Target, a DUF4326 domain-containing protein from Xanthobacter: MTASEHPAPEGGRPTRVQLSRAKGWKMPENAVKVDRSTRWGNHFRVLACEDGSFEVRRNMDELWNAPEAVAESREGAIAAAVDLFHEWAMGEFGRHFRSRVRSELRGKNLACWCKLGTPCHADVLLEIANRPVCEPITTHASEKTDEASI

Starting minibinder, 92 residues: SRVDEAIDDVERRFRELLASEDAGLSPEAREIAEEFLERLAAQRRRAKELFGEDYDIPLRMAIVFFAEEYKQRLAGSPFTRLLDEFIDRLFQ

This is the structural model for those sequences.
């Protein structure tokens, strides 16, 4: 495992940071934006529908397709979008994304517009980036090797 | 726009590889690459329809997911490096 540029700060675990447009607000040191202006954004979008329901979708060229999720509230749709991001990021097609998250975001605080305490894809990124590194142990020849982490 | 420049570049480079007889592309890789081009163009059109002049960020978000999927489907071909460079350019 390789730290990006610097070791993680000793003062605490990496956490979410809420972005602000307020005058005087500054991005904390050791923080990286992960909103939709960056490659780290959540590509599952919440759409408000005329009937008051909410859809979650990922591909614009697939408008004939069923939505990935439907919810009766904005909050429910946001939670679903985060769950879908988690599933994608941990799936087969997220393999390269996970590797880049681990190499670039490990040890960094992650800044997003989401209100603290609400579901946010930054929590997924924190989990992926900061997963403990595990090393194989010496065991009996009859035991199976654990899955390696990178 | 930056997203349009990145899309124009990757489309050009994909078409150059597809036209090259020296690239050694399998029929499968060729078909998948042609699908990528068709779907990429469709996403660009749709983003502009949905978001008007504000299409840039929504389109870049959709494309990152899209491009990562095609990197896996085109693994082992010369297209994967082009897709890496494309994703990097979208968010440099």
């Amino acid at each position: 495992m390789t730290a990006s540029e610097h070791p993680a700060p000793e003062g605490g675990r990496p956490t979410r940071v809420q972005l602000s447009r307020a005058k005087g607000w500054k991005m904390p040191e050791n923080a990286v934006k992960v909103d939709r202006s960056t490659r780290w954004g959540n590509h599952f979008r919440v759409l408000a529908c005329e009937d008051g329901s909410f859809e979650v979708r990922r591909n614009m060229d697939e408008l004939w397709n069923a939505p990935e999720a439907v919810a009766e509230s904005r909050e429910g749709a946001i939670a679903a979008a985060v769950d879908l991001f988690h599933e994608w990021a941990m799936g087969e097609f997220g393999r390269h994304f996970r590797s880049r998250v681990r190499s670039e975001l490990r040890g960094k605080n992650l800044a997003c517009w989401c209100k603290l305490g609400t579901p946010c894809h930054a929590d997924v990124l924190l989990e992926i980036a900061n997963r403990p590194v595990c090393e194989p142990i010496t065991t009996h020849a009859s035991e199976k090797t654990d899955e390696a982490s990178i | 726009s930056r997203v349009d420049e990145a899309i124009d570049d990757v489309e050009r480079r994909f078409r150059e590889l597809l036209a090259s007889e020296d690239a050694g592309l399998s029929p499968e890789a060729r078909e998948i690459a042609e699908e990528f081009l068709e779907r990429l163009a469709a996403q660009r059109r749709r983003a502009k329809e949905l978001f008007g002049e504000d299409y840039d960020i929504p389109l870049r978000m959709a494309i990152v997911f899209f491009a990562e999927e095609y990197k896996q489907r085109l693994a082992g071909s010369p297209f994967t490096r082009l897709l890496d460079e494309f994703i990097d350019r979208l968010f440099q």

The binder's second, third and fourth helices face a target site made of loops (R36 to H43 and N59 to E62), strand residue R58, and a helical surface from W88 to R100. All mutations are in the binder. Structures and binding effects alike are computed, not measured.

## Mutant 1

Binder E69, in helix 3, rests against target F93. Would E69A hurt the binder's grip on the target?

Prediction: Yes, it would weaken binding, so the starting design stays. The mutant has no reliable modelled pose. Alanine is probably too short to reach the F93 ring.

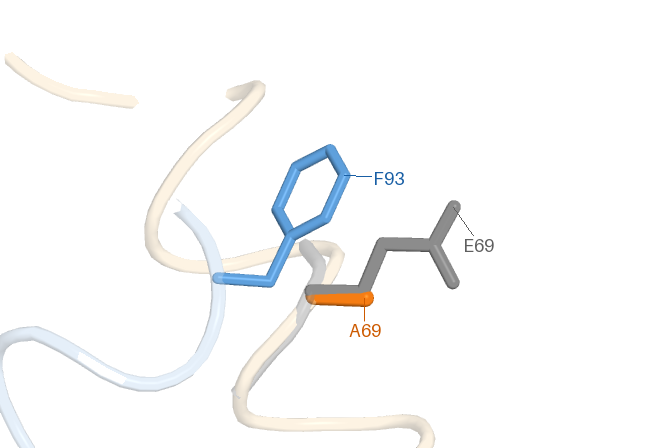
E69A laid onto the earlier pose near target F93, with the old side chain gray, the new one orange and target residues blue. The close-ups each come from a single predicted structure, whose polar contacts are dashed; the text follows the consensus of the predictions, so the two can differ.

## Mutant 2

Binder R39, in helix 2, forms a salt bridge with target D61, while binder F91, in helix 4, lies against target T38 and R39. Could R39Y+F91G weaken the interaction?

Prediction: Yes, it likely weakens it. No convincing complex emerges. Losing the charge or the ring could be responsible, and glycine may also loosen the helix.

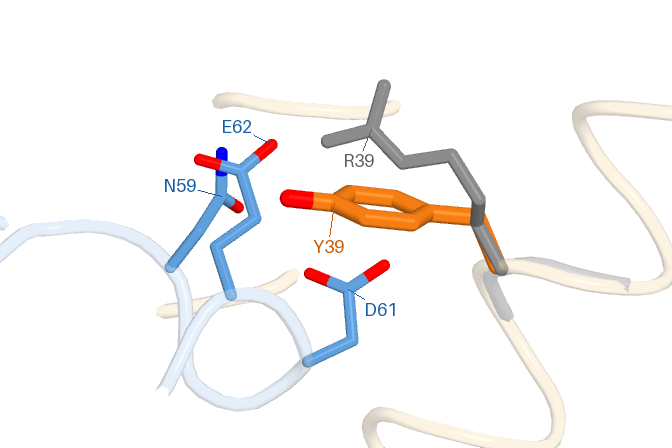
R39Y laid onto the earlier pose, with target N59, D61 and E62.

## Mutant 3

Binder R46 (helix 2) touches target M60, and binder M61 (helix 3) touches target R36 and G41. What is your best estimate: does R46Y+M61H strengthen, weaken or preserve binding?

Prediction: Preserves it, by this estimate, and the starting design stays. Y46 still meets target M60, while H61 keeps methionine's partners and adds target N42. The rings seem to stand in adequately for the flexible chains.

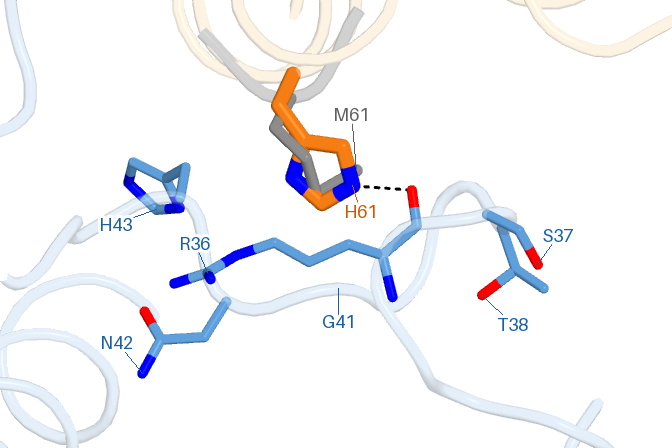
M61H beside target R36, G41, N42 and H43.

## Mutant 4

In helix 3, binder E68 leans on target W88 and binder Q72 on target F93. Would E68D+Q72M hurt the binder's grip?

Prediction: No, binding should hold steady, and neither mutation is kept. D68 trades W88 for a salt bridge with target R100, and M72 moves to target E92, R95 and H96. Gains and losses may roughly cancel.

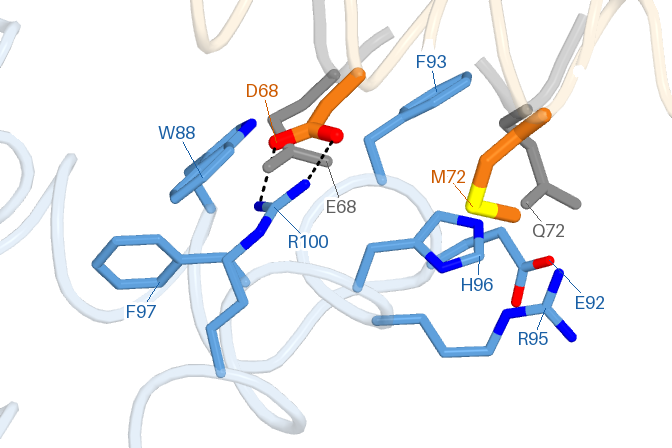
Q72M and E68D among target W88, E92, F93, R95, H96 and R100.

## Mutant 5

Binder L50, in helix 2, only grazes target R45. Binder F65, in helix 3, presses on target H43, R58, N59 and W88. Could L50R+F65V weaken the interaction?

Prediction: Unlikely; it should strengthen it greatly. This becomes the best design so far.

R50 hydrogen-bonds to the backbone of target M60 and D61, although it sits near the like charge of target R45. V65 retains H43 and W88, and binder E69 gains a hydrogen bond to W88, while binder R39 loses its salt bridge. Arginine may anchor the loop, and the smaller valine may let helix 3 settle better, but their contributions cannot be separated.

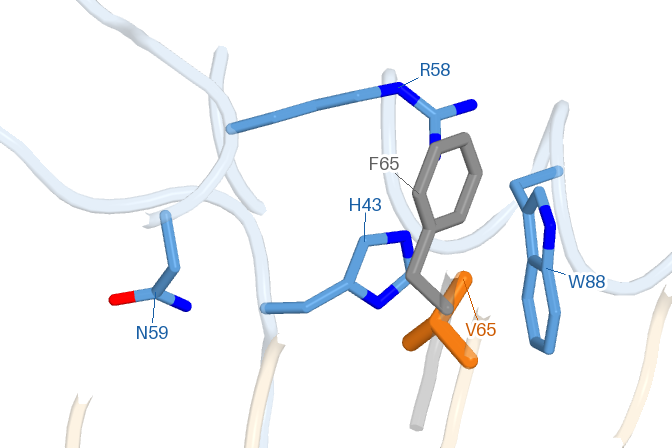
F65V with target H43, R58, N59 and W88.

## Mutant 6

In helix 3, binder R60 brushes target S37, and binder Q72 now hydrogen-bonds to target H96. Would you estimate that R60E+Q72F strengthens, weakens or preserves binding?

Prediction: Weakens, by this estimate. E60 pairs with target R39 and F72 meets target F93, but the pose shifts. Binder R50 loses its bond to the target D61 backbone, and binder M61 leaves target R36 and G41. The new contacts apparently fail to repay those losses.

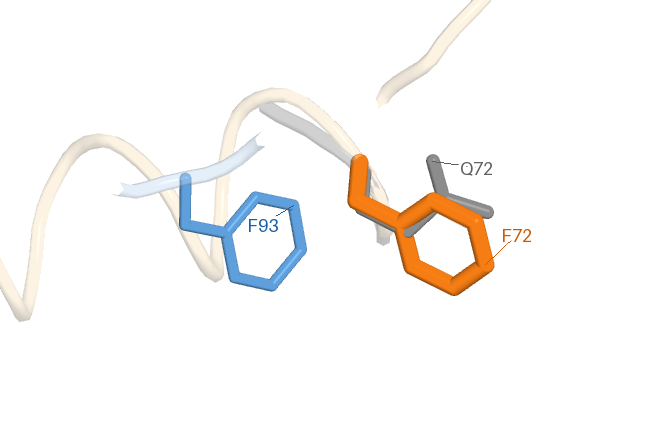
Q72F near target F93, with the old binder laid onto the new pose.

## Mutant 7

Binder L59, in helix 3, has only marginal contact with target M60. Binder D88, in helix 4, forms salt bridges with target R39 and R100. Would L59E+D88N hurt the binder's grip?

Prediction: Yes, it would weaken binding severely. No dependable pose is found. Asparagine lacks the charge that suits those arginines, though a glutamate near the hydrophobic M60 could also be costly.

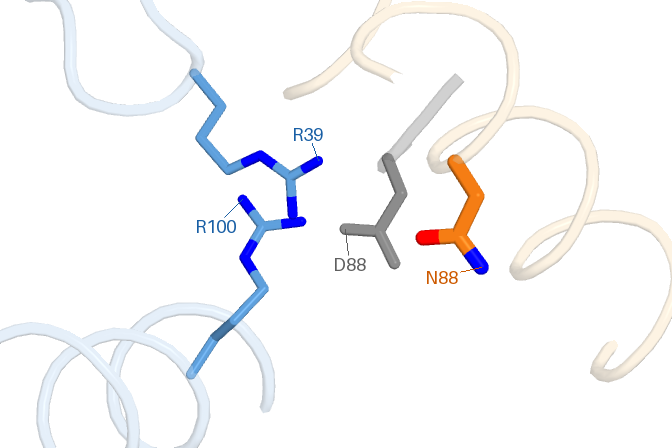
D88N with target R39 and R100.

## Mutant 8

Binder E68 now pairs with target R39 and lies against target W88 and F97, while binder D88 bridges target R39 and R100. Could E68V+D88Y weaken the interaction?

Prediction: Yes, it likely weakens it a great deal. The complex cannot be modelled with confidence. Both mutations remove acids from a positively charged patch, a plausible cause, though neither can be singled out.

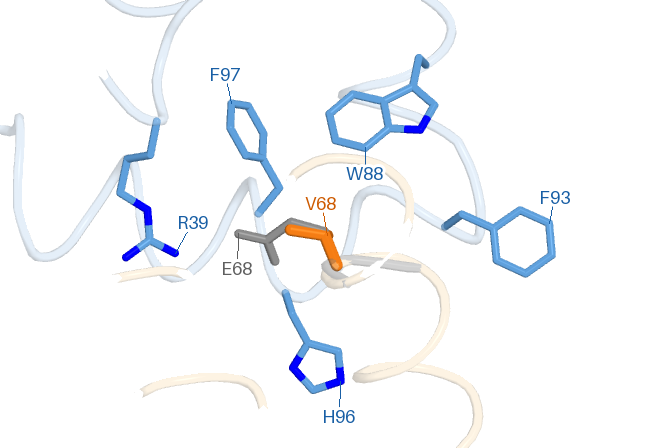
E68V laid onto the earlier pose, with target R39, W88 and F97.

## Mutant 9

Binder R60 makes only glancing contact with target S37. By your best estimate, does R60D strengthen, weaken or preserve binding?

Prediction: Weakens it sharply, by this estimate, leaving no trustworthy pose. So slight a contact does not explain the result. Since mutant 6 also put an acid here, the positive charge may matter, perhaps within the binder's own fold.

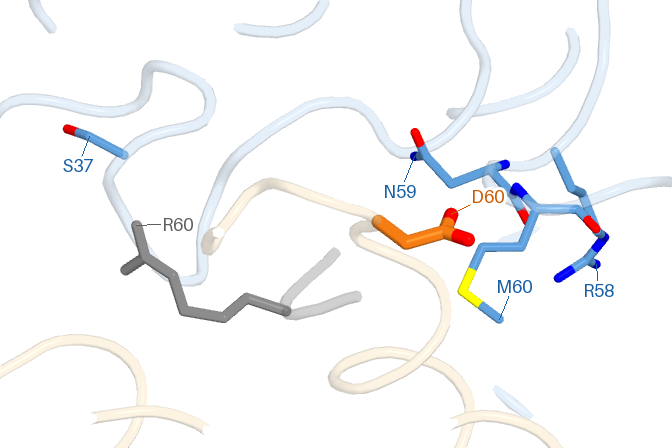
R60D laid onto the earlier pose, with target S37, R58, N59 and M60.

## Mutant 10

Binder A47, in helix 2, sits against target M60, and binder M61 against target R36, G41 and N59. Would A47S+M61F hurt the binder's grip?

Prediction: Yes, it would weaken binding substantially. The binder's placement becomes uncertain. Serine may be too polar beside M60, or phenylalanine too bulky for a spot that accepted the smaller histidine in mutant 3.

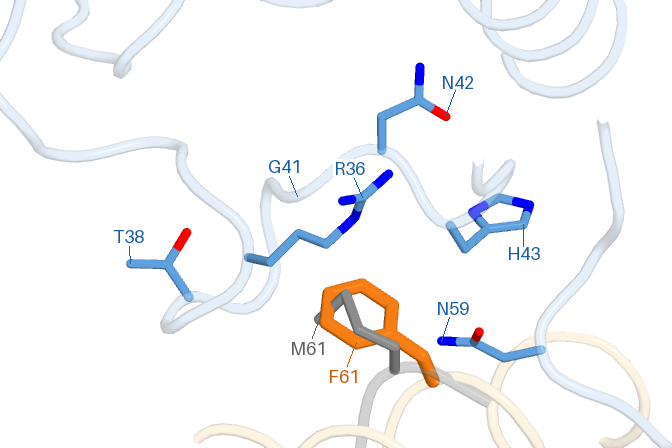
M61F with target R36, G41 and N59.

## Mutant 11

In helix 3, binder I57 skims target R36 and binder V64 skims target R39. Could I57Q+V64A weaken the interaction?

Prediction: Unlikely; it should strengthen it considerably. Both mutations join the best design so far.

Neither new residue touches the target consistently. Elsewhere, binder R50 leaves target R45 and forms a salt bridge with target E62, binder M61 gains target H43, and binder A62 gains target N59, though binder Q72 loses its hydrogen bond. The benefit looks indirect: replacing β-branched residues with better helix formers may steady helix 3 or improve its seating.

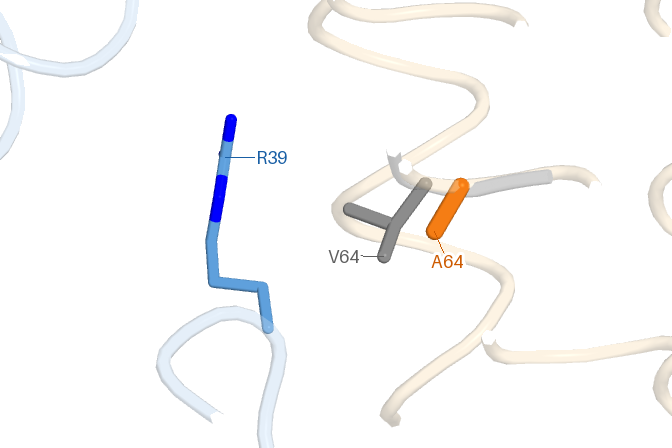
V64A near target R39.

## Mutant 12

Binder E68 pairs with target R39, touches target W88 and F97, and now hydrogen-bonds to the F97 backbone. What is your estimate for E68D: stronger, weaker or preserved binding?

Prediction: Much weaker, by this estimate, with no reliable pose. Aspartate keeps the charge but is a methylene shorter, so reach probably matters. It was tolerated alongside Q72M in mutant 4, before E68 had acquired this network.

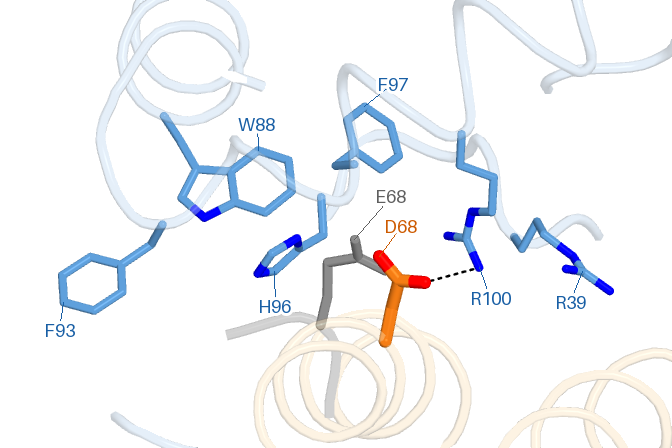
E68D with target R39, W88, F97 and R100.

## Mutant 13

Binder K71, in helix 3, rests on target H96, close to the like charge of target R39. Would K71I hurt the binder's grip?

Prediction: No, it would improve it, and K71I is carried forward. I71 keeps the H96 contact, binder E68 gains a hydrogen bond to H96, and binder D84 settles against target H96 and R100. Removing the positive charge probably relieves repulsion.

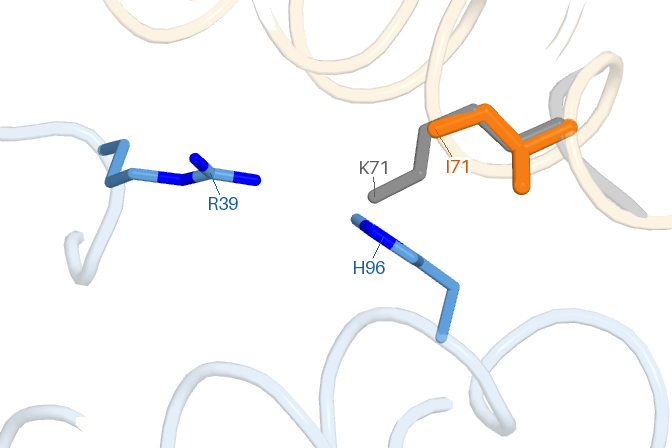
K71I with target R39 and H96.

## Mutant 14

Binder E68 now hydrogen-bonds to target H96, in addition to its contacts with target R39, W88 and F97. Could E68L weaken the interaction?

Prediction: Yes, it likely weakens it. L68 fits against W88, H96 and F97 but can form neither the salt bridge nor the hydrogen bonds. Hydrophobic contact alone seems an incomplete substitute.

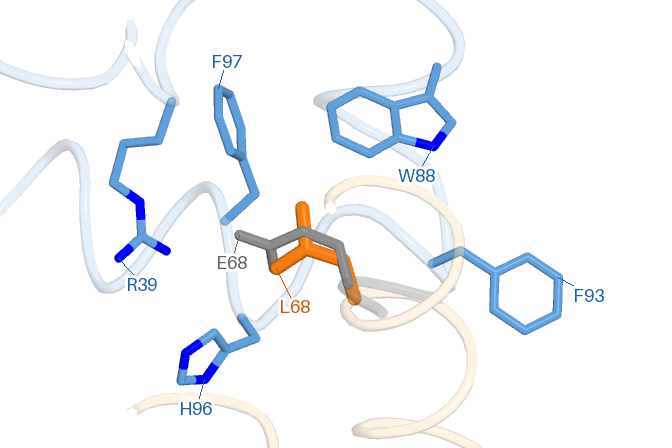
E68L with target R39, W88, H96 and F97.

## Mutant 15

Binder A47 lies against target M60. Does A47V strengthen, weaken or preserve binding, by your estimate?

Prediction: Weakens, by this estimate. V47 only grazes target D61, binder A62 loses target M60, and binder R50 loses its salt bridge with target E62. The extra bulk probably pushes this loop away.

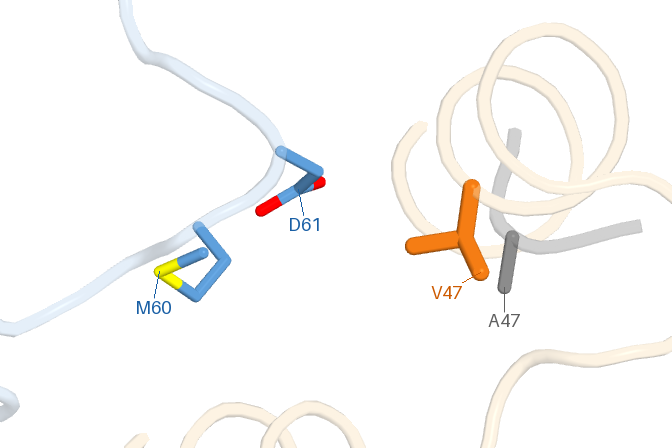
A47V with target M60 and D61.

## Mutant 16

Binder I71 touches target H96. Would I71Q hurt the binder's grip?

Prediction: No, binding should hold steady, and I71 stays. Q71 keeps the contact and adds a hydrogen bond to H96. That two such different neutral residues perform alike suggests that K71I helped mainly by removing charge.

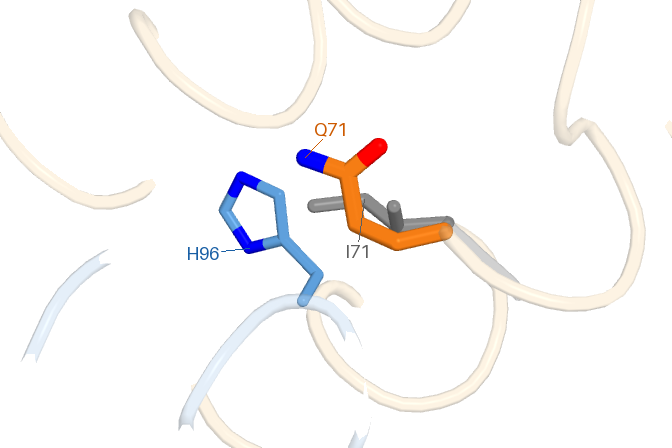
I71Q beside target H96.

## Mutant 17

Binder P58, in helix 3, lightly touches target N59 and M60, while binder F91 covers target S37, T38 and R39. Could P58E+F91Q weaken the interaction?

Prediction: Yes, it likely weakens it markedly. E58 pairs with target R45 and meets M60, while Q91 keeps T38 and R39. However, binder R50 loses its links to target E62 and the M60 backbone. Replacing proline may disturb the start of helix 3, or the missing ring may be the cost.

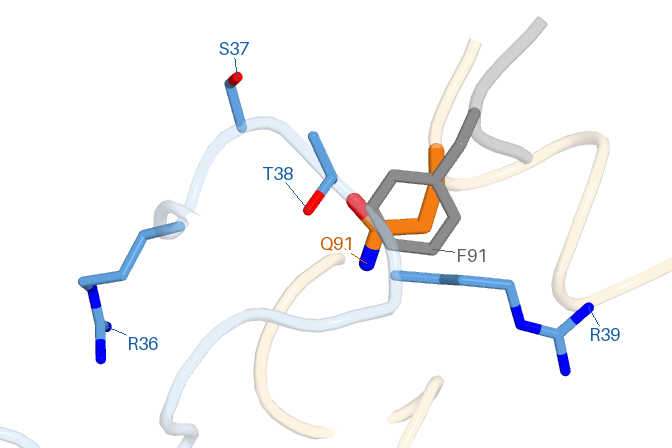
F91Q with target S37, T38 and R39.

## Mutant 18

Binder E69 now pairs with target R58, hydrogen-bonds to target W88 and rests on target F93. Would you expect E69F to strengthen, weaken or preserve binding?

Prediction: Preserves it, by this estimate, so E69 stays. F69 gives up the polar bonds but still meets F93, and binder F51 gains target M60. Aromatic contact may compensate, which alanine could not offer in mutant 1.

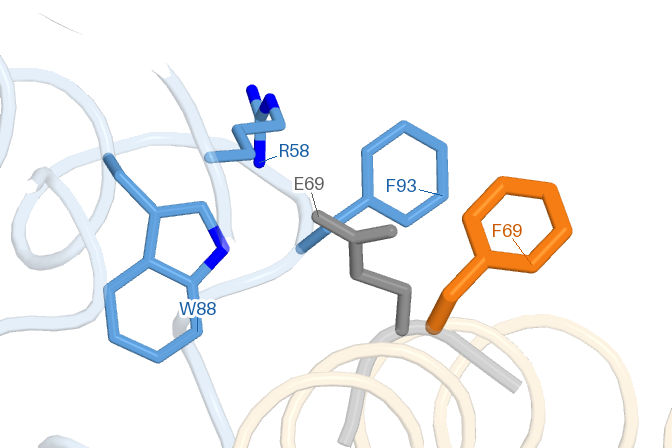
E69F with target R58, W88 and F93.

## What the target wants

The best design overall is mutant 13, carrying L50R+I57Q+V64A+F65V+K71I. Its interface is modelled confidently, and it is predicted to bind far better than the start.

Final sequence: SRVDEAIDDVERRFRELLASEDAGLSPEAREIAEEFLERLAAQRRRAKERFGEDYDQPLRMAIAVFAEEYIQRLAGSPFTRLLDEFIDRLFQ

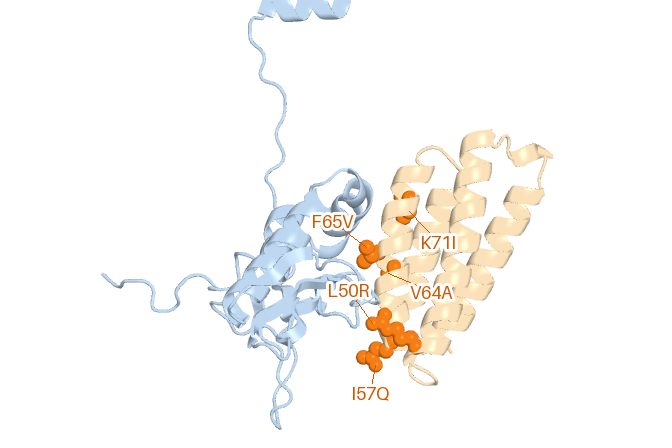
The final complex, with the target pale blue, the binder pale orange and the side chains that differ from the start as orange spheres.

The predictions favor acids facing target R39 and R100. Binder position 68 does best with glutamate, which also reaches target W88, H96 and F97, and binder D84 and D88 add salt bridges to those arginines. Nearby, position 71 should be neutral, either polar or hydrophobic. Position 69 appears to need enough size to reach target F93, with glutamate and phenylalanine both serving.

At the target's M60 to E62 loop, the favored binder has a small alanine at 47 and an arginine at 50 to engage the backbone and E62. Binder M61 and V65 sit against target H43, and binder F91 covers target S37 to R39. Binder R50 and V65 are supported only as a pair, as are Q57 and A64, which seem to help indirectly.

The predictions argue against shortening 68 or removing its charge, valine at 47, alanine at 69, lysine at 71 and acids at 60. Replacing D88 or F91 also looks risky, although each was changed only alongside another mutation.